User: The target is the pyocin immunity protein from the Pseudomonas putida group.

Target sequence: MNITQLKTYLDNLGRPLDELVAESIFPSGPILEPFPESLSIFIEPVPGLTASFWAETRAFESISVLLVEGFSEAPVYAHALPEPYSVCKSRESALKIFGEPMLSKGPFKMPIVLQELGGWDKFALTSMGYPELAIVVDYDVQLNVTGFAFTVKETGYERDRAEAQSLIAASEPHRS

Starting antibody Fv, with heavy (HC) and light (LC) chains each numbered sequentially: VH: EVQLQESGTELVKPGASVKISCKASGYTFISSVMHWVKQRPEQGLEWIGYIRTKRGSTKYNEKFKVKATLTADQSSSTAYMQLNSLTSEDSAVYFCKRRIPLLPALEYWGQGTTLTVSS VL: DIELTQSPSSLSASLGGKVTITCKASQDIRNFLGWYQHKPGKGPRLLIHYASQLAPGIPSRFRGSGSGRDYSFSISNLEGGDIATYYCLQHSNPQTFGGGTKLEIK

Modelled complex:
């Protein structure tokens, strides 16, 4: 993916799926709904590249690039990325390129596949000229970059997850 | 205590239409899905369809696609099911069910609306 | 459509006993199956979600198990309050219920 192709995706984050298909930004084709009542729906324009849409609004919320084959059979993105993303190989590099993260998750274990993941950082894309967007950088346990996700600043999933935490806390006894 | 309140029992004539309501208590920003289920004593439970309550997108069981119309009014936290061209086969108890896809263990049911279509 | 074959259609058991109900799907449903208790005049009550996980507030004497096409539900240490009809529900499109199991306790 060259810089022009990436810019096209970033400029269109937030727009409805149907408009983007009509403008040939995404192909008309199967929309993936992996779970019953899925909160997000997906398109895979090419192997290793996944566009995510909020099911209720059909708004384009994220474009994700998988760089390293994991335990799953998910395909890896086979093409080069433009700078600085092509040289962002580690968490150390990500911090130098993007600055301080807005949000982070440390290492965690996937329950079903028994694979440890190195966590992720979410950065504002202000330094790249996109102050209304963010990038999530995923890591393995050695803190090498395994993928990127270019997102709107707050996805529908993030909003629902925050409400779910509030809903659970309101139903529990007080803590001292 | 009760999370969902359905409209009361209906007695209607064949060929009429009816609109059953399901009001959710409380206010939430979380994405929810309102399902509708038909119960007849000898035939058990049948899934009619669902509506995503924020934007009103729907999915229907093909069997009910012409019979039922699902709508929602987010400002009143109320979902509706309209049943058209009523026959004796539509006599049943109708339940609404709220699911929260992010929290699938939290599932709420209405008390049921009994519909009787007099032949 | 995915058919759920629920067995048996009725059960009679003693207080303090155990019962087992089965639900067989016509195809793999990837554990997207719930178990419900239904009493006359009330809405159904979710007991088990995702084939085996207890819903909030449900005692551990209710249990679910299985995978693929074959699912089981049991109630141990039966109480009079367990008199009800029990259903399985699978969440694929269209969603479908099992035929139900009416439980009586002597």
């Amino acid at each position: 993916m060259n810089i022009t192709q990436l810019k096209t995706y970033l400029d269109n984050l937030g727009r409805p799926l149907d408009e983007l298909v009509a403008e040939s930004i995404f192909p008309s084709g199967p929309i993936l709904e992996p779970f019953p009542e899925s909160l997000s729906i997906f398109i895979e324009p090419v192997p290793g590249l996944t566009a995510s849409f909020w099911a209720e609004t059909r708004a384009f919320e994220s474009i994700s690039v998988l760089l390293v084959e994991g335990f799953s059979e998910a395909p890896v993105y086979a093409h080069a990325l433009p700078e600085p993303y092509s040289v962002c190989k580690s968490r150390e590099s990500a911090l130098k390129i993007f600055g301080e993260p807005m949000l982070s998750k440390g290492p965690f274990k996937m329950p079903i596949v028994l694979q440890e993941l190195g966590g992720w950082d979410k950065f504002a894309l202000t330094s790249m000229g996109y102050p209304e967007l963010a990038i999530v950088v995923d890591y393995d346990v050695q803190l090498n970059v395994t993928g990127f996700a270019f997102t709107v600043k707050e996805t529908g999933y993030e909003r629902d997850r925050a409400e779910a935490q509030s809903l659970i806390a309101a139903s529990e006894p007080h803590r001292s | 205590e009760v999370q969902l309140q359905e409209s009361g029992t209906e007695l209607v004539k064949p060929g009429a239409s009816v609109k059953i309501s399901c009001k959710a208590s409380g206010y939430t920003f979380i994405s929810s899905v309102m399902h509708w289920v038909k119960q007849r004593p000898e035939q058990g439970l049948e899934w009619i369809g669902y509506i995503r309550t924020k934007r009103g997108s729907t999915k229907y069981n093909e069997k009910f696609k012409v019979k039922a119309t699902l709508t929602a009014d987010q400002s009143s936290s109320t979902a509706y099911m309209q049943l058209n061209s009523l026959t004796s086969e539509d006599s049943a108890v109708y339940f609404c069910k709220r699911r929260i896809p992010l929290l699938p263990a939290l599932e709420y049911w209405g008390q049921g609306t009994t519909l009787t279509v007099s032949s | 459509d995915i058919e759920l074959t629920q067995s048996p259609s009725s059960l009679s058991a003693s207080l303090g006993g155990k019962v087992t109900i089965t639900c067989k799907a016509s195809q793999d449903i990837r554990n997207f199956l719930g178990w419900y208790q239904h009493k006359p005049g009330k809405g159904p009550r979710l007991l088990i979600h995702y084939a085996s996980q207890l819903a909030p507030g449900i005692p551990s004497r209710f249990r679910g198990s299985g995978s693929g096409r074959d699912y089981s539900f049991s109630i141990s240490n039966l109480e009079g309050g367990d008199i009800a009809t029990y259903y399985c529900l699978q969440h694929s499109n269209p969603q479908t219920f099992g035929g139900g199991t009416k439980l009586e306790i002597k």

Reply: All structures and effects on binding here are computed predictions, not measurements.

User: What does HC His35→Trp/Tyr50→Phe/Arg52→Lys/Lys59→Leu do to the starting design?

Reply: It is predicted to diminish binding sharply. Originally, HC His35 in CDR-H1 hydrogen-bonds to target Glu37. In CDR-H2, HC Tyr50 rests against that glutamate, while HC Arg52 and Lys59 form salt bridges with target Glu33. The variant cannot be placed reliably, so the loss of partners for these acids is only a plausible explanation. The starting design remains the incumbent.

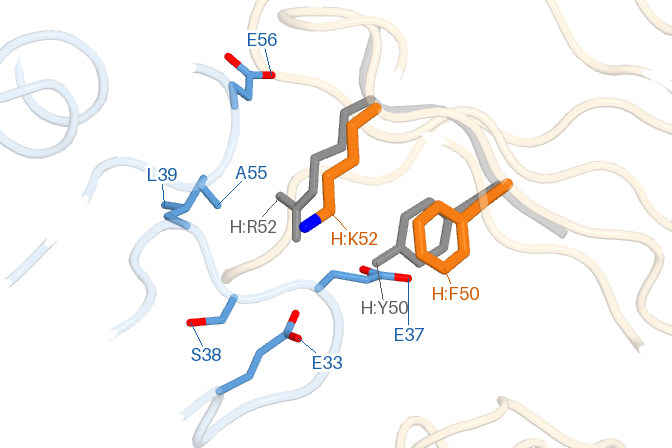
HC Arg52→Lys/Tyr50→Phe overlaid near target Glu33, Glu37 and Ser38, with old side chains gray, new ones orange and target residues blue. Throughout, dashed lines are the polar contacts of just the one model drawn; some don't hold up in repeat predictions, and the text doesn't count them.

User: How about HC Thr28→Arg/Ile30→Phe/Leu103→Val with LC Phe32→Trp?

Reply: Binding is predicted to diminish. HC Ile30 in CDR-H1 lies against the target helix at Asp160, Glu163 and Ala164, whereas phenylalanine meets Glu163 and Leu167. In CDR-H3, HC Val103 trades target Ala164 for Ile168. HC Arg28 finds no lasting partner, and LC Trp32 repeats the old contacts. Uncovering target Ala164 may contribute.

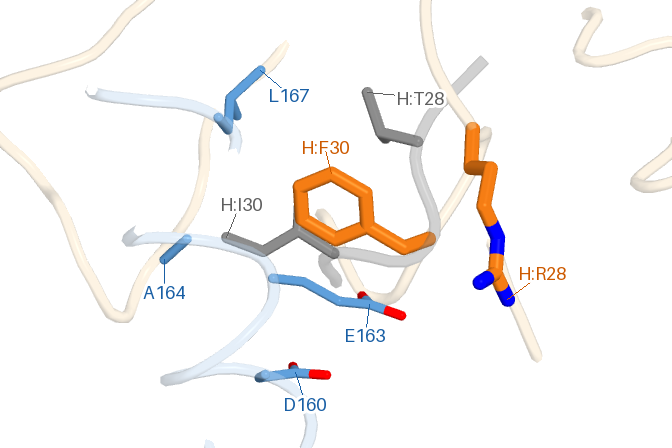
HC Ile30→Phe/Thr28→Arg beside target Asp160, Glu163, Ala164 and Leu167.

User: And HC His35→Met/Arg55→Val?

Reply: This pair is predicted to diminish binding greatly. Methionine cannot reproduce the hydrogen bond from HC His35 to target Glu37, and valine is much shorter than HC Arg55, which lies along target Glu56 and Thr57. Either could matter, but the new arrangement is too uncertain to tell.

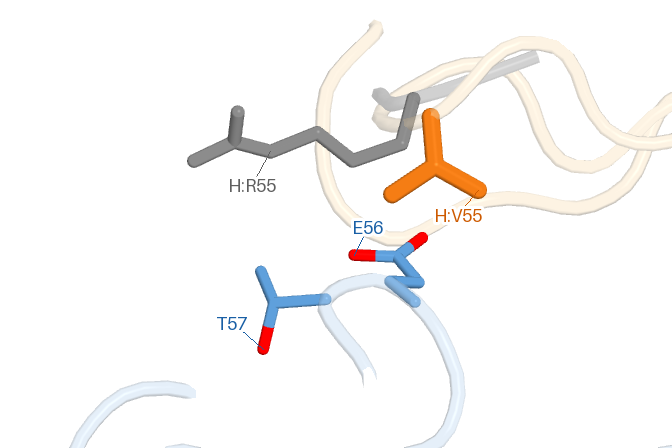
HC Arg55→Val overlaid near target Glu56 and Thr57.

User: What happens with HC Ile30→Tyr/Ser31→Arg/Pro101→Ser/Leu106→Ile?

Reply: Predicted binding diminishes steeply. In the incumbent, HC Ser31 hydrogen-bonds to target Glu56 and Asp160, and HC Pro101 in CDR-H3 leans on target Leu39. No dependable structure emerges, though arginine may be too long for the serine's niche despite its complementary charge.

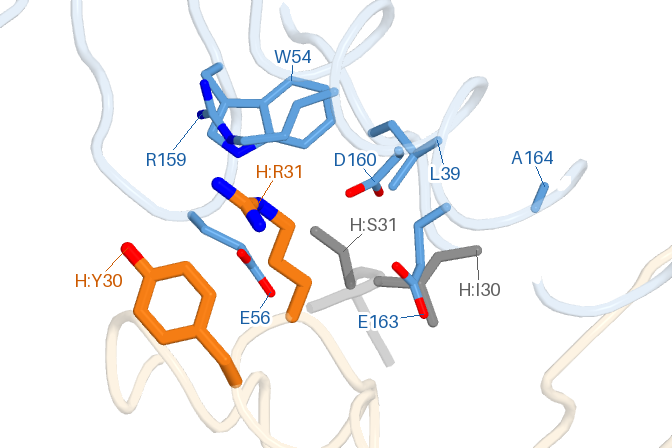
HC Ile30→Tyr/Ser31→Arg overlaid near target Glu56, Asp160 and Glu163.

User: What about HC Tyr50→Gln/Pro101→Tyr?

Reply: These substitutions are predicted to diminish binding severely. They remove the aromatic ring beside target Glu37 and the proline against target Leu39. Proline restricts the backbone, so its loss might also loosen CDR-H3, but the variant's contacts are unresolved.

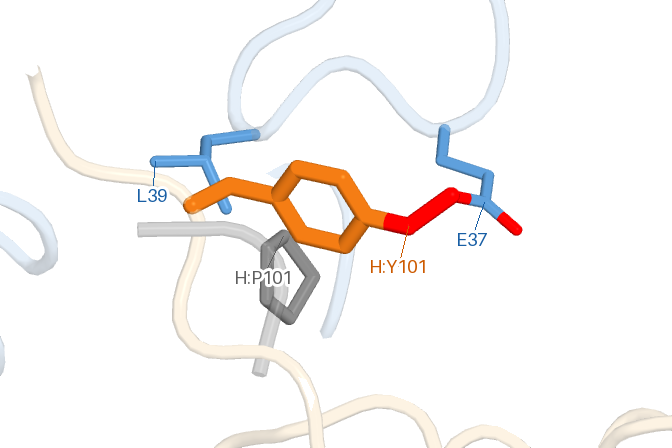
HC Pro101→Tyr with target Glu37 and Leu39.

User: How does HC Tyr50→Gly/Arg52→Leu/Thr53→Asp/Leu106→Ile fare?

Reply: Greatly diminished binding is predicted, with no trustworthy placement. Leucine can supply neither the salt bridge from HC Arg52 to target Glu33 nor its hydrogen bond to the target Ser38 backbone. Removing a positive charge while adding a negative one probably suits this acidic surface poorly.

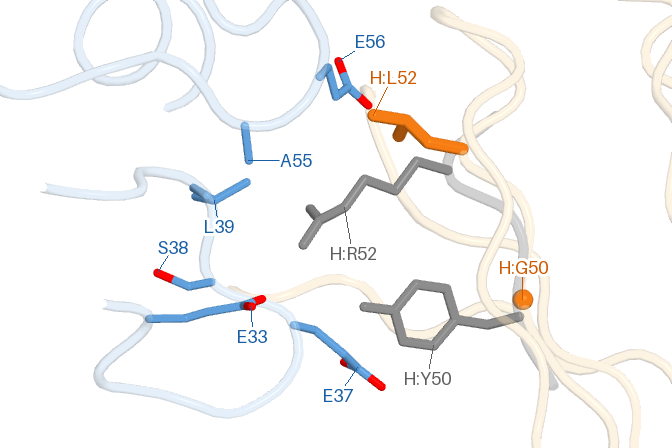
HC Arg52→Leu/Tyr50→Gly overlaid near target Glu33, Glu37 and Ser38.

User: And a trial of HC Arg52→Tyr/Leu106→Ser?

Reply: It is predicted to diminish binding. HC Tyr52 loses the arginine's links to target Glu33 and Ser38, and HC Ser106 loses a faint contact with target Leu167. The antibody also shifts, so HC Arg99 and Pro101 no longer nestle against target Glu37 and Leu39. This suggests that HC Arg52 helps position the wider interface.

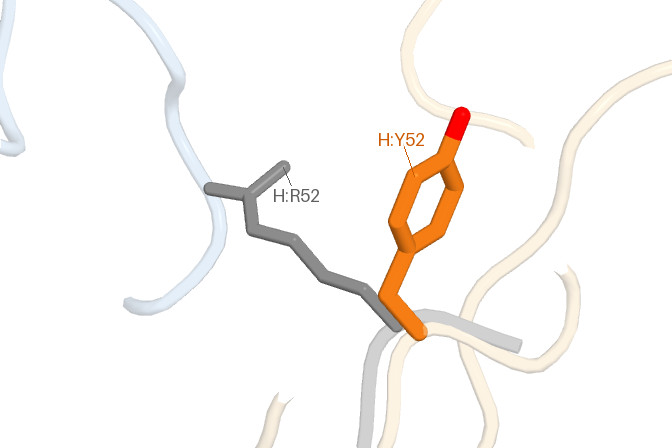
HC Arg52→Tyr, with the earlier binder superimposed on the variant's pose.

User: What comes of HC Lys54→Gly/Leu102→Ile?

Reply: This pair is predicted to boost binding, and the variant becomes the incumbent. HC Ile102 in CDR-H3 keeps leucine's contacts with target Leu39, Tyr157, Asp160 and Arg161. HC Gly54 in CDR-H2 only grazes target Glu56, where lysine rested. However, the antibody resettles: HC Arg52 gains contact with target Glu37 and Ala55, and HC Arg55 makes a main-chain hydrogen bond with target Glu56. Glycine's flexibility may permit this fit, although neither substitution is tested alone.

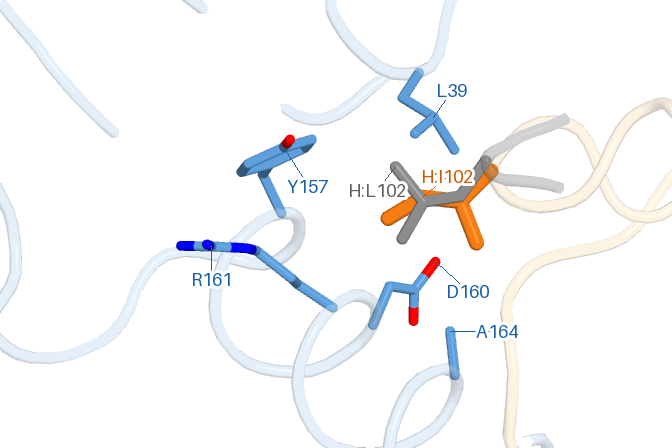
HC Leu102→Ile among target Leu39, Tyr157, Asp160 and Arg161.

User: On that background, what about HC Ile30→Asp/Ser31→Arg/Arg52→Leu with LC Arg30→Tyr?

Reply: Binding is predicted to diminish drastically. The variant's position is uncertain, but HC Asp30 would put a negative charge where isoleucine meets target Asp160 and Glu163, and HC Leu52 cannot pair with target Glu33. LC Arg30 in CDR-L1 has only marginal contacts with target Pro34 and Pro36 to lose.

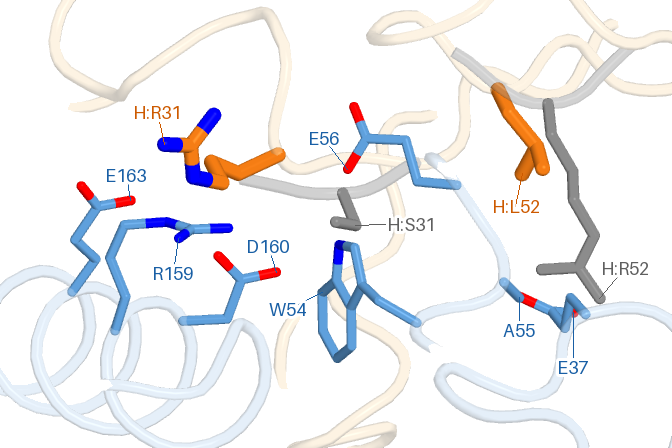
HC Ser31→Arg/Arg52→Leu with target Glu37, Glu56 and Asp160.

User: What does HC Ile30→Tyr/Tyr50→Asp do?

Reply: It strongly diminishes predicted binding. HC Tyr30 leaves isoleucine's patch for target Glu56 and Arg159, and HC Ser31 loses its hydrogen bond to that glutamate. HC Asp50 sits near target Glu37, which tyrosine merely brushed, so charge repulsion probably adds to the cost.

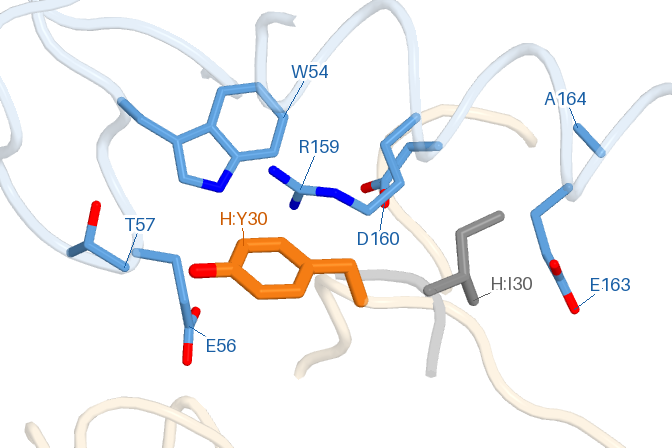
HC Ile30→Tyr with target Glu56, Arg159, Asp160 and Glu163.

User: How about HC Ser31→Lys with LC Phe32→Trp?

Reply: The prediction is diminished binding. HC Lys31 replaces serine's hydrogen bonds with salt bridges to target Asp160 and Glu163, but approaches the positive target Arg159, while HC Ile30 loses its hold on the helix. LC Trp32 moves from target Pro36 to Phe35. The new salt bridges apparently fail to repay the disrupted fit.

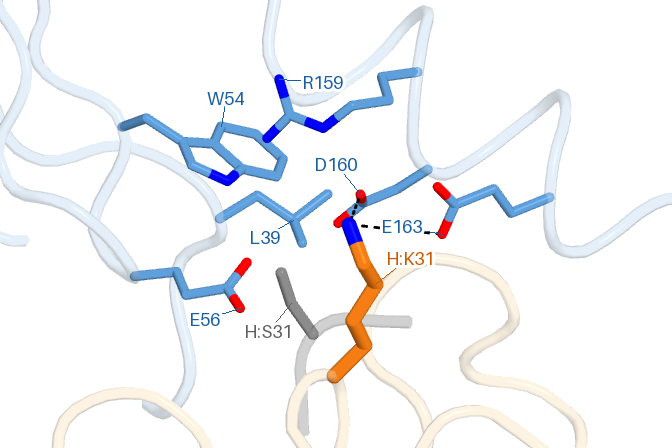
HC Ser31→Lys near target Glu56, Arg159, Asp160 and Glu163.

User: And HC Arg55→Lys/Arg99→Tyr/Leu103→Ile with LC Ser92→Gly?

Reply: Together they are predicted to diminish binding sharply, leaving no credible arrangement. HC Arg99 in CDR-H3 forms a salt bridge with target Glu37 that tyrosine cannot make. That is a likely cost, though the substitutions could also disturb HC Arg55's pairing with target Asp18 and HC Leu103's contact with target Ala164.

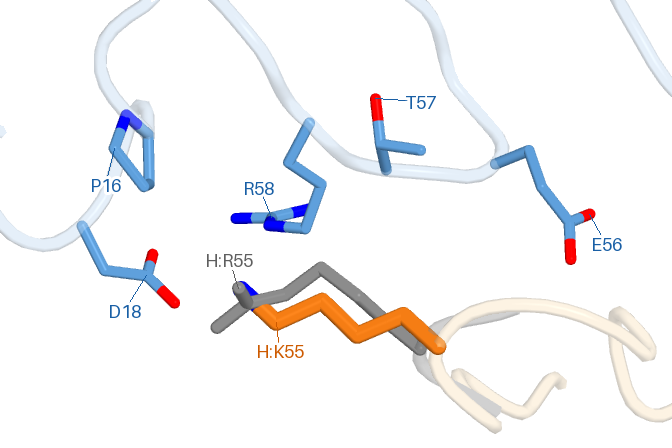
HC Arg55→Lys beside target Asp18, Glu56, Thr57 and Arg58.

User: What is the effect of HC Val33→Gly/Tyr50→Pro?

Reply: Much diminished binding is predicted. Both original residues only skim target Glu37, with HC Tyr50 also near target Glu33, and the variant's placement is unreliable, so contacts do not explain the size of the drop. Glycine and proline might destabilize the backbone supporting CDR-H1 and CDR-H2.

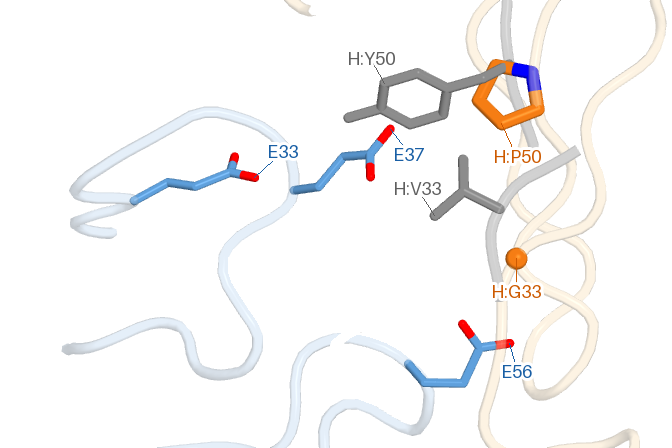
HC Tyr50→Pro/Val33→Gly with target Glu33, Glu37 and Glu56.

User: What about HC Thr53→Lys/Leu106→Pro?

Reply: Predicted binding diminishes greatly. In the incumbent, HC Thr53 hydrogen-bonds to target Glu56, and HC Leu106 lightly touches target Leu167. Lysine may overshoot that short polar contact, and proline may distort CDR-H3, but there is no firm structure to check either idea against.

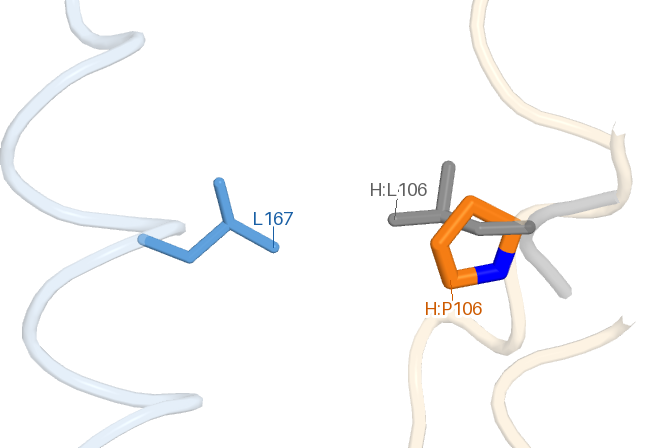
HC Leu106→Pro overlaid near target Leu167.

User: How does HC Tyr27→Asn/Arg52→Gln/Ile102→Val with LC Arg30→Gly compare?

Reply: This set is predicted to diminish binding severely. Glutamine lacks the charge that HC Arg52 offers target Glu33, and valine would fill less of the space HC Ile102 occupies by target Leu39 and Tyr157. The other replaced residues have little target contact. With the complex poorly defined, these explanations remain tentative.

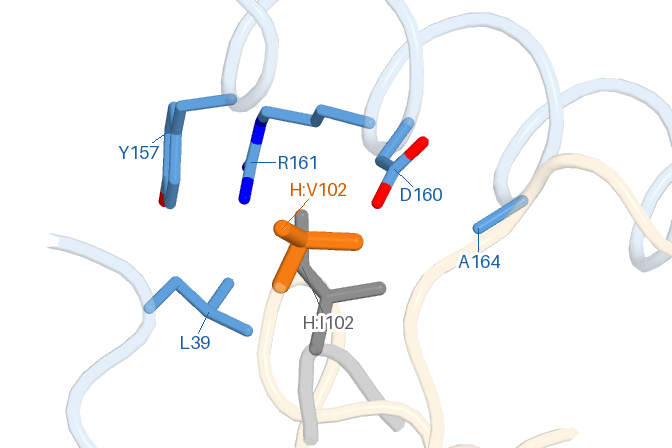
HC Ile102→Val among target Leu39, Tyr157, Asp160 and Arg161.

User: And HC Ser31→Ile/Val33→Arg/Arg52→Leu with LC Ser92→Leu?

Reply: Binding is predicted to diminish steeply, and the antibody finds no convincing position. Hydrocarbon side chains cannot replace the bonds from HC Ser31 to target Glu56 and Asp160, or from HC Arg52 to target Glu33 and Ser38. Adding HC Arg33, at a position near target Glu37, apparently does not compensate.

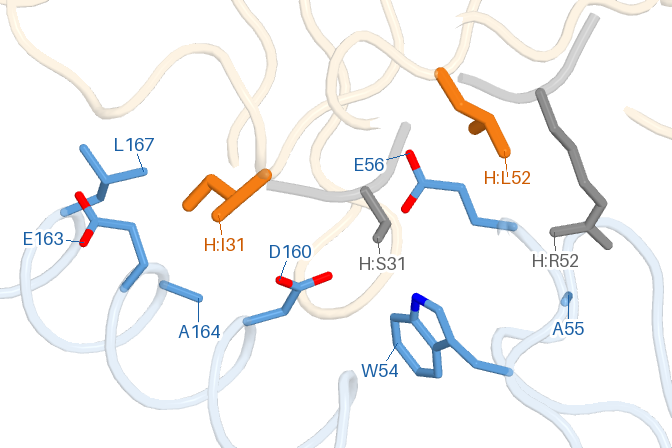
HC Ser31→Ile/Arg52→Leu with target Trp54, Ala55, Glu56 and Asp160.

User: What happens with HC Val33→Leu/Arg55→Trp and LC His91→Trp/Gln95→Asn?

Reply: They are predicted to boost binding, and all pass into the incumbent. HC Leu33 now presses against target Glu37, and LC Trp91 in CDR-L3 against target Pro36, where their predecessors hardly reached. HC Trp55 gives up the salt bridge to target Asp18 but keeps the main-chain bond to target Glu56, and lies against target Arg58 without arginine's like charge. LC Asn95 has no lasting contact.

Elsewhere, HC Ile30 gains target Leu167, and HC Ser31 switches a hydrogen bond from target Glu56 to Trp54. Fuller packing and less repulsion are plausible reasons, but no single substitution can take the credit.

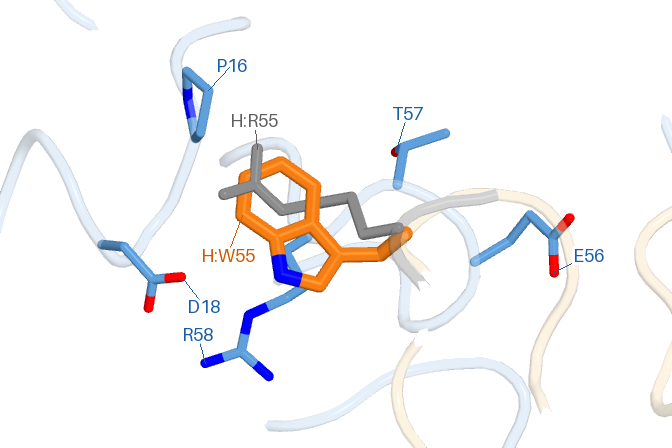
HC Arg55→Trp beside target Asp18, Glu56, Thr57 and Arg58.

User: Which design is best overall?

Reply: It is the one carrying HC Val33→Leu/Lys54→Gly/Arg55→Trp/Leu102→Ile and LC His91→Trp/Gln95→Asn. Together these are predicted to boost binding greatly over the start, with moderate confidence in the modelled interface.

Final sequence: VH: EVQLQESGTELVKPGASVKISCKASGYTFISSLMHWVKQRPEQGLEWIGYIRTGWGSTKYNEKFKVKATLTADQSSSTAYMQLNSLTSEDSAVYFCKRRIPILPALEYWGQGTTLTVSS VL: DIELTQSPSSLSASLGGKVTITCKASQDIRNFLGWYQHKPGKGPRLLIHYASQLAPGIPSRFRGSGSGRDYSFSISNLEGGDIATYYCLQWSNPNTFGGGTKLEIK

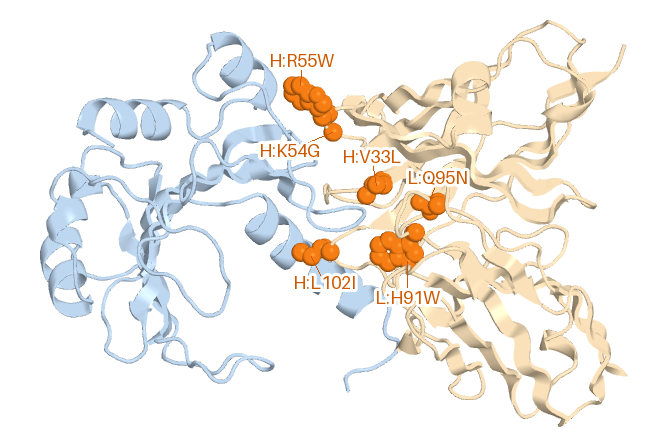
The whole final complex, with the target pale blue, the binder pale orange and side chains that differ from the start as orange spheres.

User: What does this target want from a binder?

Reply: The predictions favor positive charges and hydrogen-bond donors facing its acidic loop: HC Arg52 for target Glu33 and the Ser38 backbone, and HC His35 and Arg99 for target Glu37. Along the target helix from Tyr157 to Ile168, they favor small, polar HC Ser31 amid aliphatic HC Ile30, Ile102 and Leu103, with HC Pro101 against nearby target Leu39. Around that core, the preferred combination has flexible HC Gly54 beside target Glu56, HC Leu33 against target Glu37, and broad aromatic rings, HC Trp55 and LC Trp91, against target Arg58 and Pro36.

They disfavor removing the acidic loop's partners, enlarging HC Ser31, putting aromatic or acidic residues in place of HC Ile30, and replacing HC Tyr50 or Leu106 despite their light contacts. Because every trial combines substitutions, these preferences are inferences from groups of changes.